The binder, a nanobody, covered a mostly helical surface of phage tail protein E from Gammaproteobacteria, where hydrophobic side chains lay among charged ones and backbone groups were available for hydrogen bonds. All structures were modelled, and every verdict on binding was a prediction drawn from them, not a measurement.

Target sequence: MSISITLNFPITLGTGEVLDTLSVRRAKVKDIRKMSEHKNDADKEMHLLSSLTGLVPEDLDNLDISDYAKLQEVMKEMAAGK

Starting nanobody: EVQLVESGGGLVQPGGSLTLSCAASGSISSFLFMAWYRQAPGKKRELVAGIFSDGDKSYMDSVKGRFTISRDNAKNSVYLQMNSLRAEDTAVYYCTAIAWDSEEFRLIEYWGQGTLVTVSS

The two are predicted to dock like this:
Amino acid sequence: MSISITLNFPITLGTGEVLDTLSVRRAKVKDIRKMSEHKNDADKEMHLLSSLTGLVPEDLDNLDISDYAKLQEVMKEMAAGK
Amino acid sequence: EVQLVESGGGLVQPGGSLTLSCAASGSISSFLFMAWYRQAPGKKRELVAGIFSDGDKSYMDSVKGRFTISRDNAKNSVYLQMNSLRAEDTAVYYCTAIAWDSEEFRLIEYWGQGTLVTVSS
């Protein structure tokens, strides 16, 4: 099960492809283990989102702040059991 | 500020049982994942059991069938029932939680101080 997000500001991937939507899957234990390898909470969050979206952190760094906030809202909803 | 407080550790004979408890306190939001890790002397910390917000559970292979993780959503608490304890289960057990923190606007991983479990005859 995954949640689809439409980006307010599409991003260009390293391949030159323009991405205007993201798909976010549910977290698994392996994603948690990978997230926990990082020391600070910002890096933990970034690497969890990287695992769940399939995008490398560098591509996530290119998101408009309003679009990154949409990803954070999805994580908040997952924490609430939705 | 969220604090995790573990309890229930102690000395027990092989084959015995213990229940570990962990209560989350402070400014608490929803928990994506709550878990128990353990670390024995000279060994790396390992994930023993975890439980997601939707109730999905995971166990390391060596504890399957012997340990049961559960949570009490009303108390923001997680428990580890440990049965058929063995000497190799001797470790400091840490409660962890990954929760949305509304003041920080992100997921944060919280750790307790740990509780010692010693399995010895």

Residues were numbered sequentially along each chain, not by an antibody scheme. Each round made substitutions in the template, the best binder so far, and they were discarded unless noted.

Round 1 combined L32I, S58M and R106Q. Binder Leu32 had rested on target Met78 and Ala79, Ser58 had grazed target Val29, and Arg106 had met target Asp41 and Ala42 while salt-bridging Glu45. Put simply, the variant was predicted to stick far less tightly. It had no reliable pose, and no single substitution could be blamed.

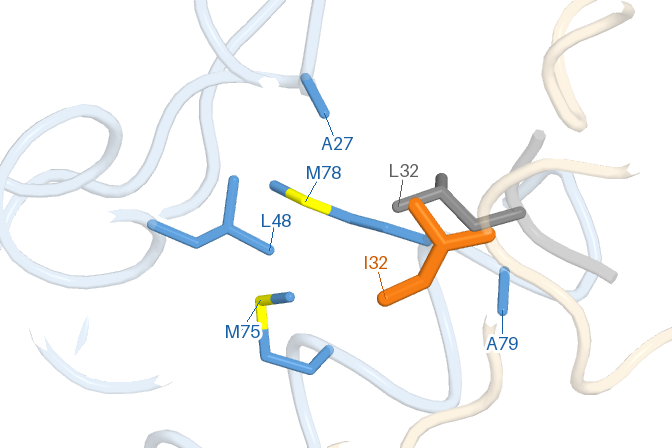
L32I beside target Met78 and Ala79, with the old side chain gray, the new one orange and target residues blue. Here and below, any dashes link polar atoms that lie close in one sampled model; some don't hold up in repeat predictions, and the text doesn't count them.

Round 2 made F52W in CDR2, where the phenylalanine had lain against target Ala27, Lys28, Val29 and Ile32. In a word, the prediction was worse, by a wide margin. The model found no convincing placement, perhaps because the indole was too large for this site.

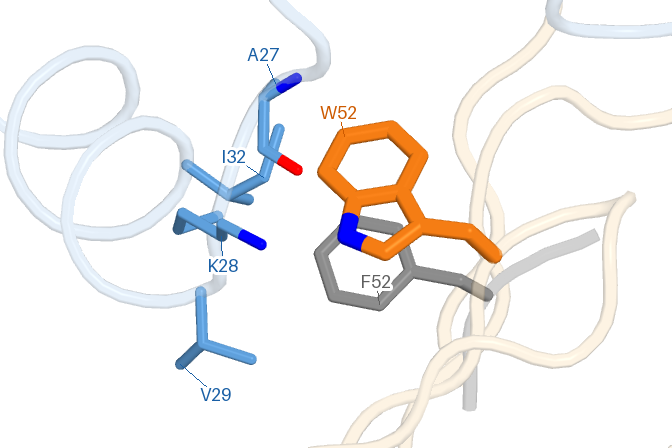
F52W among target Ala27, Lys28, Val29 and Ile32.

Round 3 joined S30G, I98V and E109F. The serine had touched target Ala79 and the isoleucine target Ile32 and Met35, while the glutamate had hydrogen-bonded to target Ser36 and salt-bridged Lys44. In this variant, predicted recognition was far poorer. No dependable pose emerged, and the lost carboxylate was one possible cause.

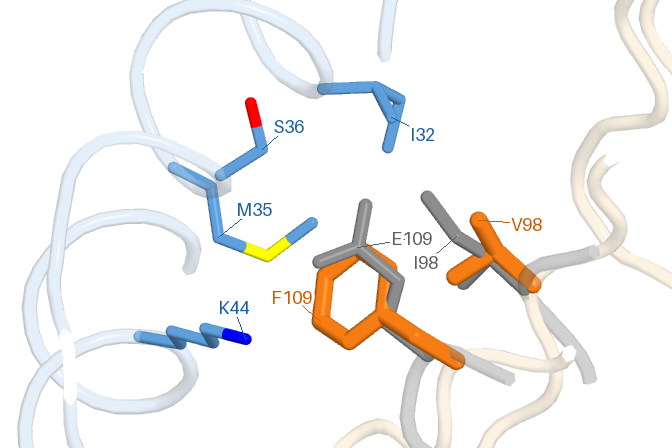
E109F and I98V near target Ile32, Met35, Ser36 and Lys44.

Round 4 brought F33Q, F52L and S58F. Both phenylalanines had covered target Val29 and Ile32, and the serine had skimmed Val29. Compared with the template, the set was predicted to reduce affinity sharply. The binder could not be placed reliably, possibly because that hydrophobic patch had lost two aromatic partners.

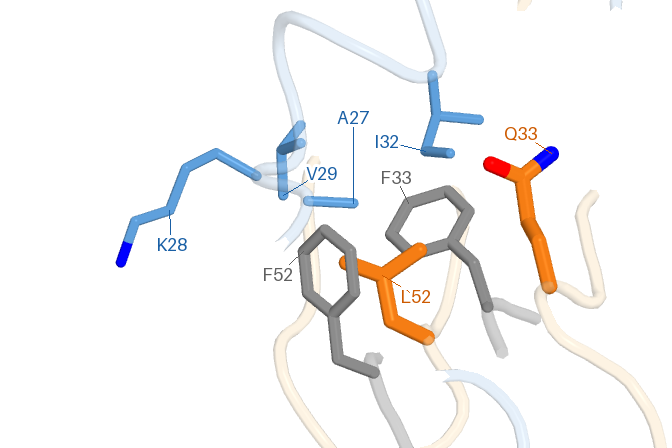
F52L and F33Q beside target Val29 and Ile32.

Round 5 tested R106I alone, replacing the CDR3 arginine that met target Asp41, Ala42 and Glu45. The binder was expected to stick less tightly. Isoleucine only brushed Glu45, and new hydrogen bonds from binder Ser53 apparently did not compensate. This acidic patch seemed to favor a long, positive side chain.

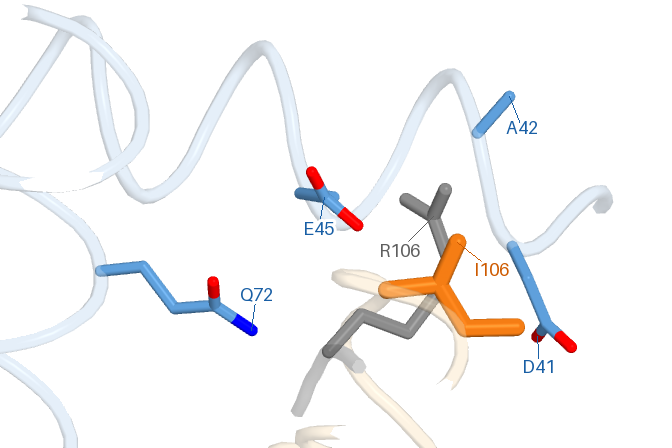
R106I near target Asp41, Ala42 and Glu45.

Round 6 isolated S30G in CDR1, where the serine had leaned on target Ala79. The computed verdict, in a word, was better, and S30G entered the template. Glycine made little contact itself, but neighboring binder Phe31 gained a backbone-to-backbone hydrogen bond with target Ala79. Removing the side chain probably let the two main chains meet.

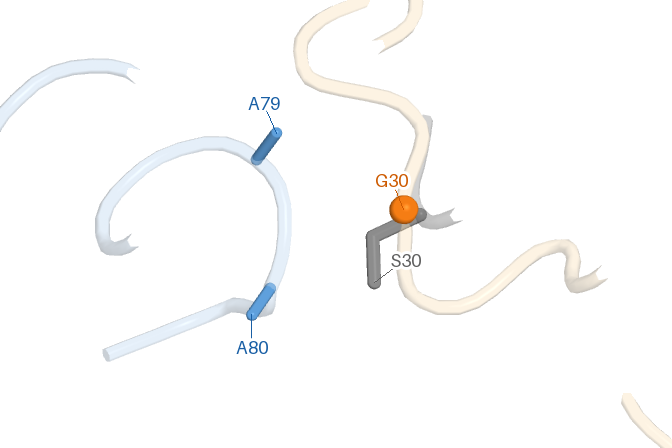
S30G beside target Ala79 and Ala80.

Round 7 made E109Q at the CDR3 glutamate bonded to target Ser36 and Lys44. In this variant, modelled recognition was far poorer, with no trustworthy pose. Glutamine kept the size but lacked the charge, which suggested that the salt bridge was important.

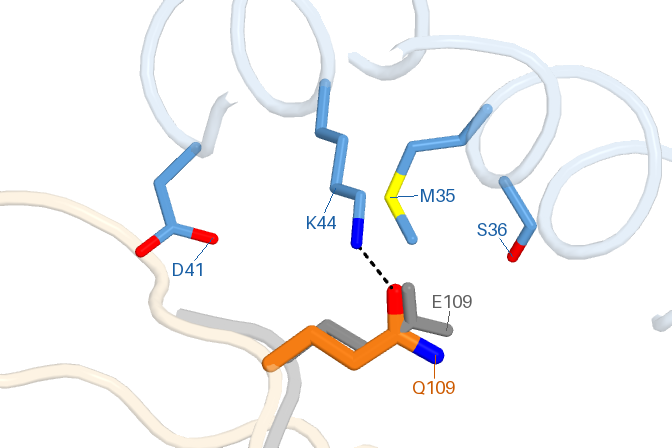
E109Q near target Ser36 and Lys44.

Round 8 combined S58R, I98T and I108T. The serine had grazed target Val29, binder Ile98 had covered target Ile32 and Met35, and binder Ile108 had touched target Asp41. Against the template, predicted affinity fell steeply. No pose was secure, and two smaller, more polar threonines may have weakened CDR3 packing.

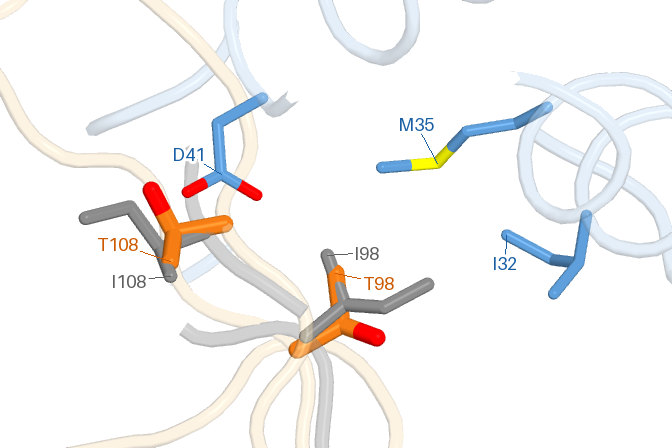
I98T and I108T, laid onto the earlier design's pose, near target Ile32, Met35 and Asp41.

Round 9 tried S53N, at a CDR2 serine hydrogen-bonded to the backbone of target Met78. Put simply, the predicted hold was looser. Asparagine bonded to both target Met78 and Ala79, but the binder lost its Phe31 backbone bond and Arg106 salt bridge. The local gain seemed to cost more elsewhere.

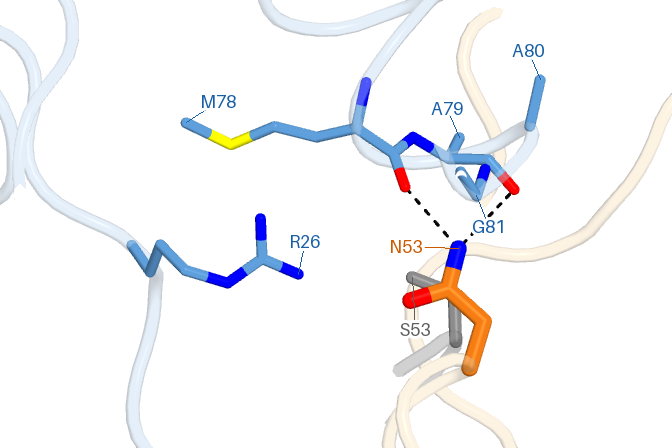
S53N beside target Met78 and Ala79.

Round 10 made F52Y, adding a hydroxyl to the ring that sat on target Ala27, Lys28, Val29 and Ile32. The prediction, in brief, was much worse. As with tryptophan, no credible pose remained, suggesting little room for anything beyond phenylalanine.

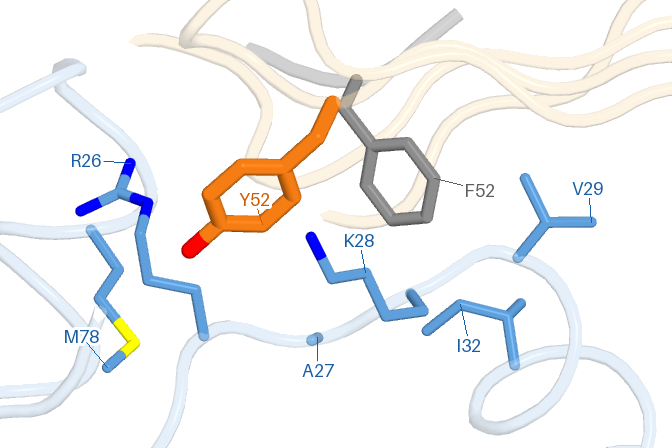
F52Y among target Ala27, Lys28, Val29 and Ile32.

Round 11 grouped G30S, F52L and W100F. The glycine had skimmed target Ala79, the phenylalanine had covered the patch around target Val29, and the tryptophan had lain along target Gln72, Met75 and Lys76. In this variant, computed recognition was poorer. Binder Leu52 reached only target Lys28 and Val29, Phe100 met target Glu45 and Met75, and the binder's Phe31 bond and Arg106 salt bridge disappeared. Any of these changes could have contributed.

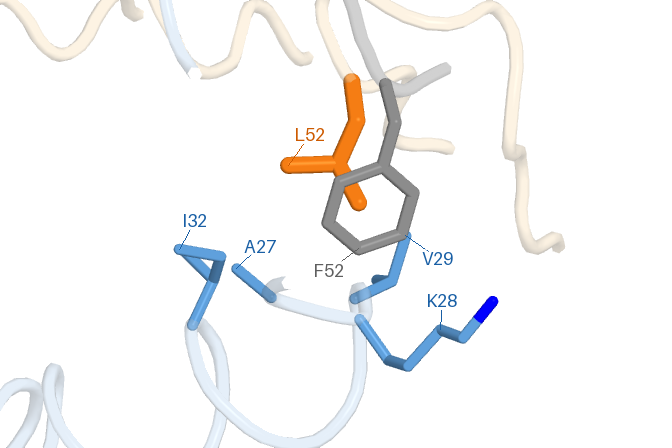
F52L with target Ala27, Lys28, Val29 and Ile32.

Round 12 introduced L32Y at the CDR1 leucine resting on target Met78 and Ala79. Compared with the template, it was predicted to reduce affinity greatly. Tyrosine added a hydrogen bond to the backbone of target Ala27, but binder Phe31 and Ser53 both lost theirs to the target backbone. The larger side chain probably displaced them.

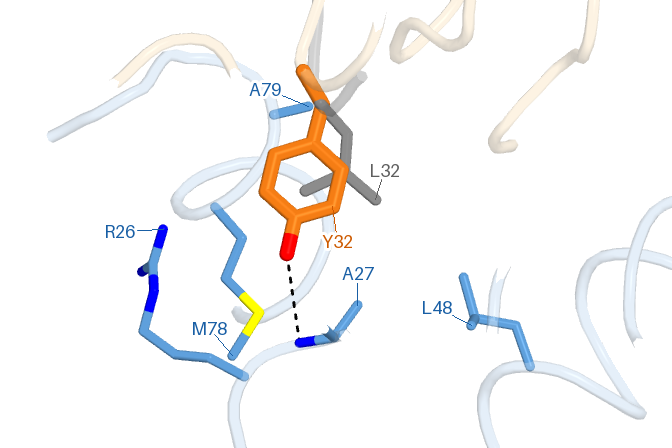
L32Y near target Ala27, Met78 and Ala79.

Round 13 made S29I, where the serine had only brushed target Ala80. The binder was predicted to stick less tightly. Isoleucine found no lasting contact, and binder Arg106 lost its salt bridge, an effect the local contacts did not explain.

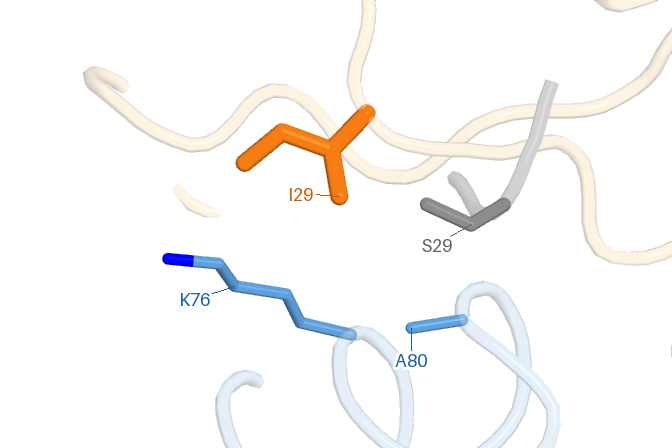
S29I near target Lys76 and Ala80, with the old binder laid onto the new pose.

Round 14 combined L32F, S58Y and R106Y. The leucine had touched target Met78 and Ala79, the serine had grazed target Val29, and the arginine had paired with target Glu45. In a word, the prediction was worse. Binder Phe32 spread onto target Ala27, Ile32 and Met75, and Tyr58 hydrogen-bonded to target Arg33. Losing the Glu45 salt bridge and the binder's Phe31 bond may have outweighed those gains.

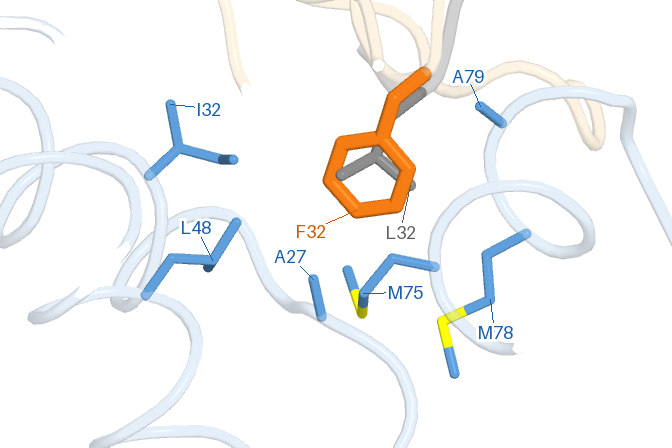
L32F among target Ala27, Ile32, Met75, Met78 and Ala79.

Round 15 tried F105R in CDR3, where the phenylalanine had pressed against target Gln72 and bonded to it through its own backbone. In this variant, predicted recognition was better, and F105R joined the template. Arginine scarcely reached Gln72, so the contacts did not account for the gain.

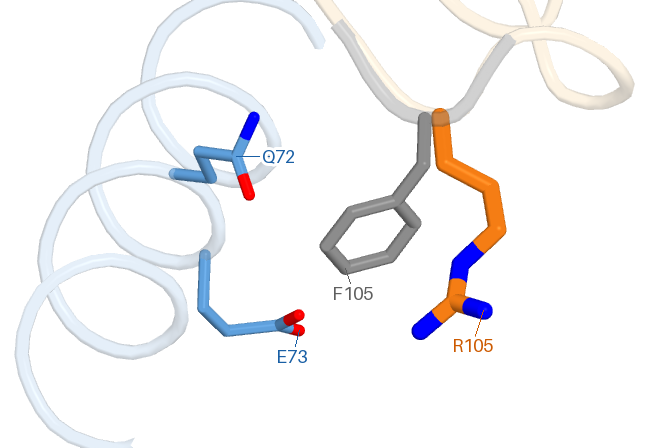
F105R near target Gln72 and Glu73.

Round 16 brought L32F, F52L and S58D. The leucine had met target Met78 and Ala79, the phenylalanine the patch around target Val29, and the serine the edge of Val29. Relative to the template, the trio was predicted to reduce affinity. Binder Asp58 salt-bridged target Lys30 and Arg33, and binder Phe32 packed more widely. However, the binder lost its Phe31 bond, its Ile98 packing and part of its reach at position 52, which plausibly mattered more.

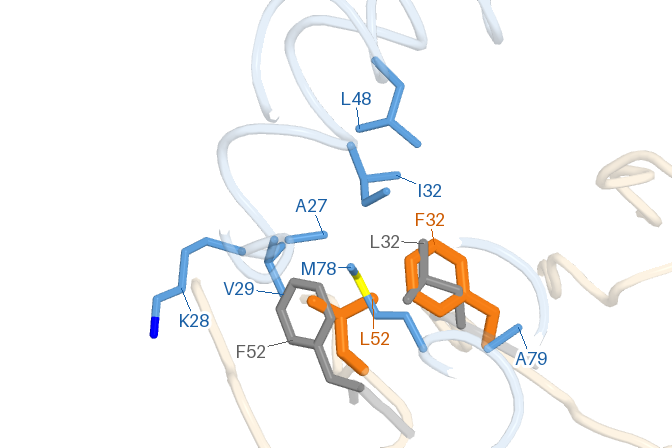
F52L and L32F near target Ala27, Val29, Ile32 and Met78.

Round 17 tested S58D alone, at the serine lightly touching target Val29. Put simply, the modelled grip weakened. Aspartate lay against Val29 without the earlier salt bridges, perhaps leaving an unpaired charge beside a hydrophobic side chain.

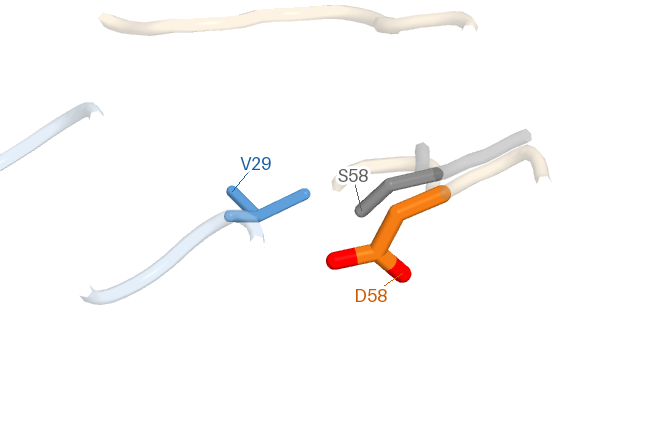
S58D beside target Val29.

Round 18 combined F31I, D56E and I98V. The phenylalanine had bonded through its backbone to target Ala79, the aspartate had lacked a steady partner, and the isoleucine had covered target Ile32 and Met35. The one-word prediction was better, and all three entered the template. Those contacts persisted, while binder Phe33 regained target Val29 and binder Glu109 settled against target Ser36. The fit may have tightened, though no single substitution could be credited.

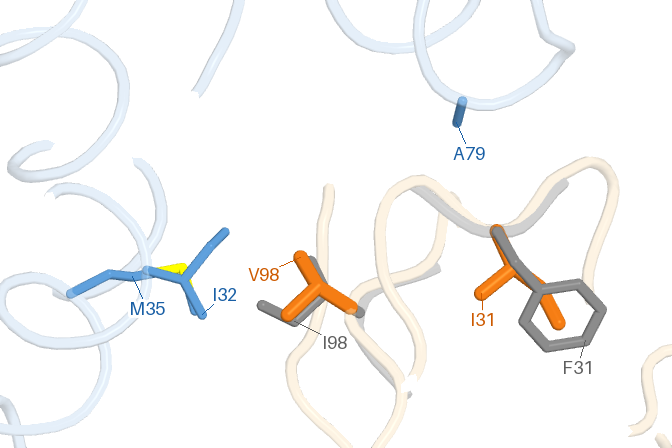
I98V and F31I with target Ile32, Met35 and Ala79.

Round 19 made G30I, where the glycine had skimmed target Ala79 and Ala80. In this variant, predicted recognition was far poorer. Isoleucine lay against target Lys76 and Ala79, but binder Ile31 lost its backbone bond. As with serine, a side chain here seemed to hold the main chains apart.

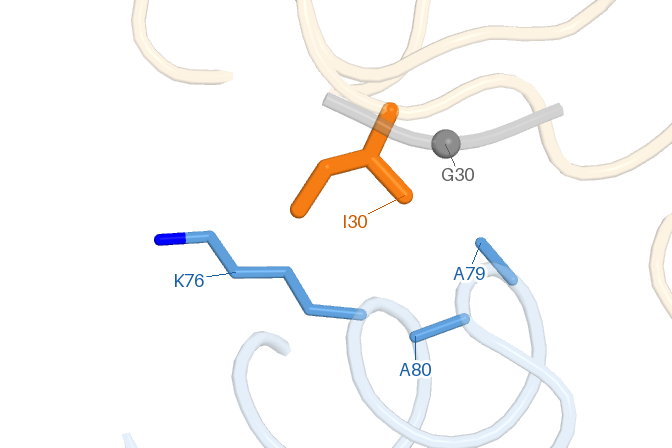
G30I near target Lys76, Ala79 and Ala80.

The best design came from round 18. It carried S30G, F31I, D56E, I98V and F105R, and was predicted to bind far better than the start.

Final nanobody: EVQLVESGGGLVQPGGSLTLSCAASGSISGILFMAWYRQAPGKKRELVAGIFSDGEKSYMDSVKGRFTISRDNAKNSVYLQMNSLRAEDTAVYYCTAVAWDSEERRLIEYWGQGTLVTVSS

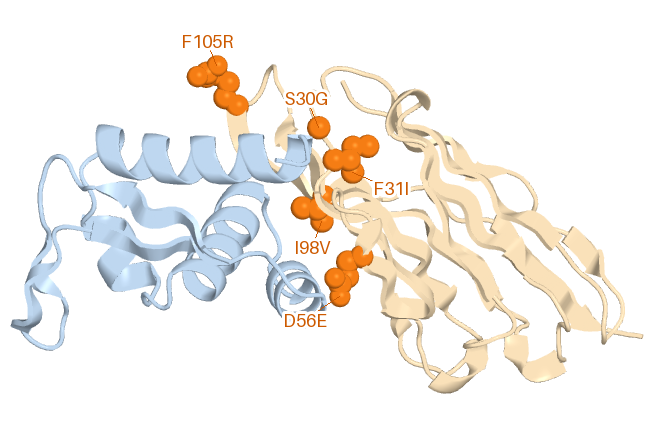
The final complex, with the target pale blue, the binder pale orange and side chains differing from the start as orange spheres.

The predictions favored a closely fitted hydrophobic center. Binder Phe33 and Phe52 covered target Val29 and Ile32, Leu32 lay on target Met78 and Ala79, valine or isoleucine at 98 met target Ile32 and Met35, and Trp100 rested on target Gln72 and Lys76. Around this center they favored complementary charges, with binder Glu109 facing target Lys44 and binder Arg106 facing target Glu45. Binder Asp54 also paired with target Arg26 but was never varied. Glycine suited binder position 30, apparently by letting residue 31 bond to the target backbone, while serine suited 53 and 58, and arginine suited 105.

The predictions argued against enlarging binder residues 30, 32 or 52, and against removing the charge at 106 or 109. Added contacts repeatedly failed to pay when the backbone bond to target Ala79 or the salt bridge to target Glu45 was lost.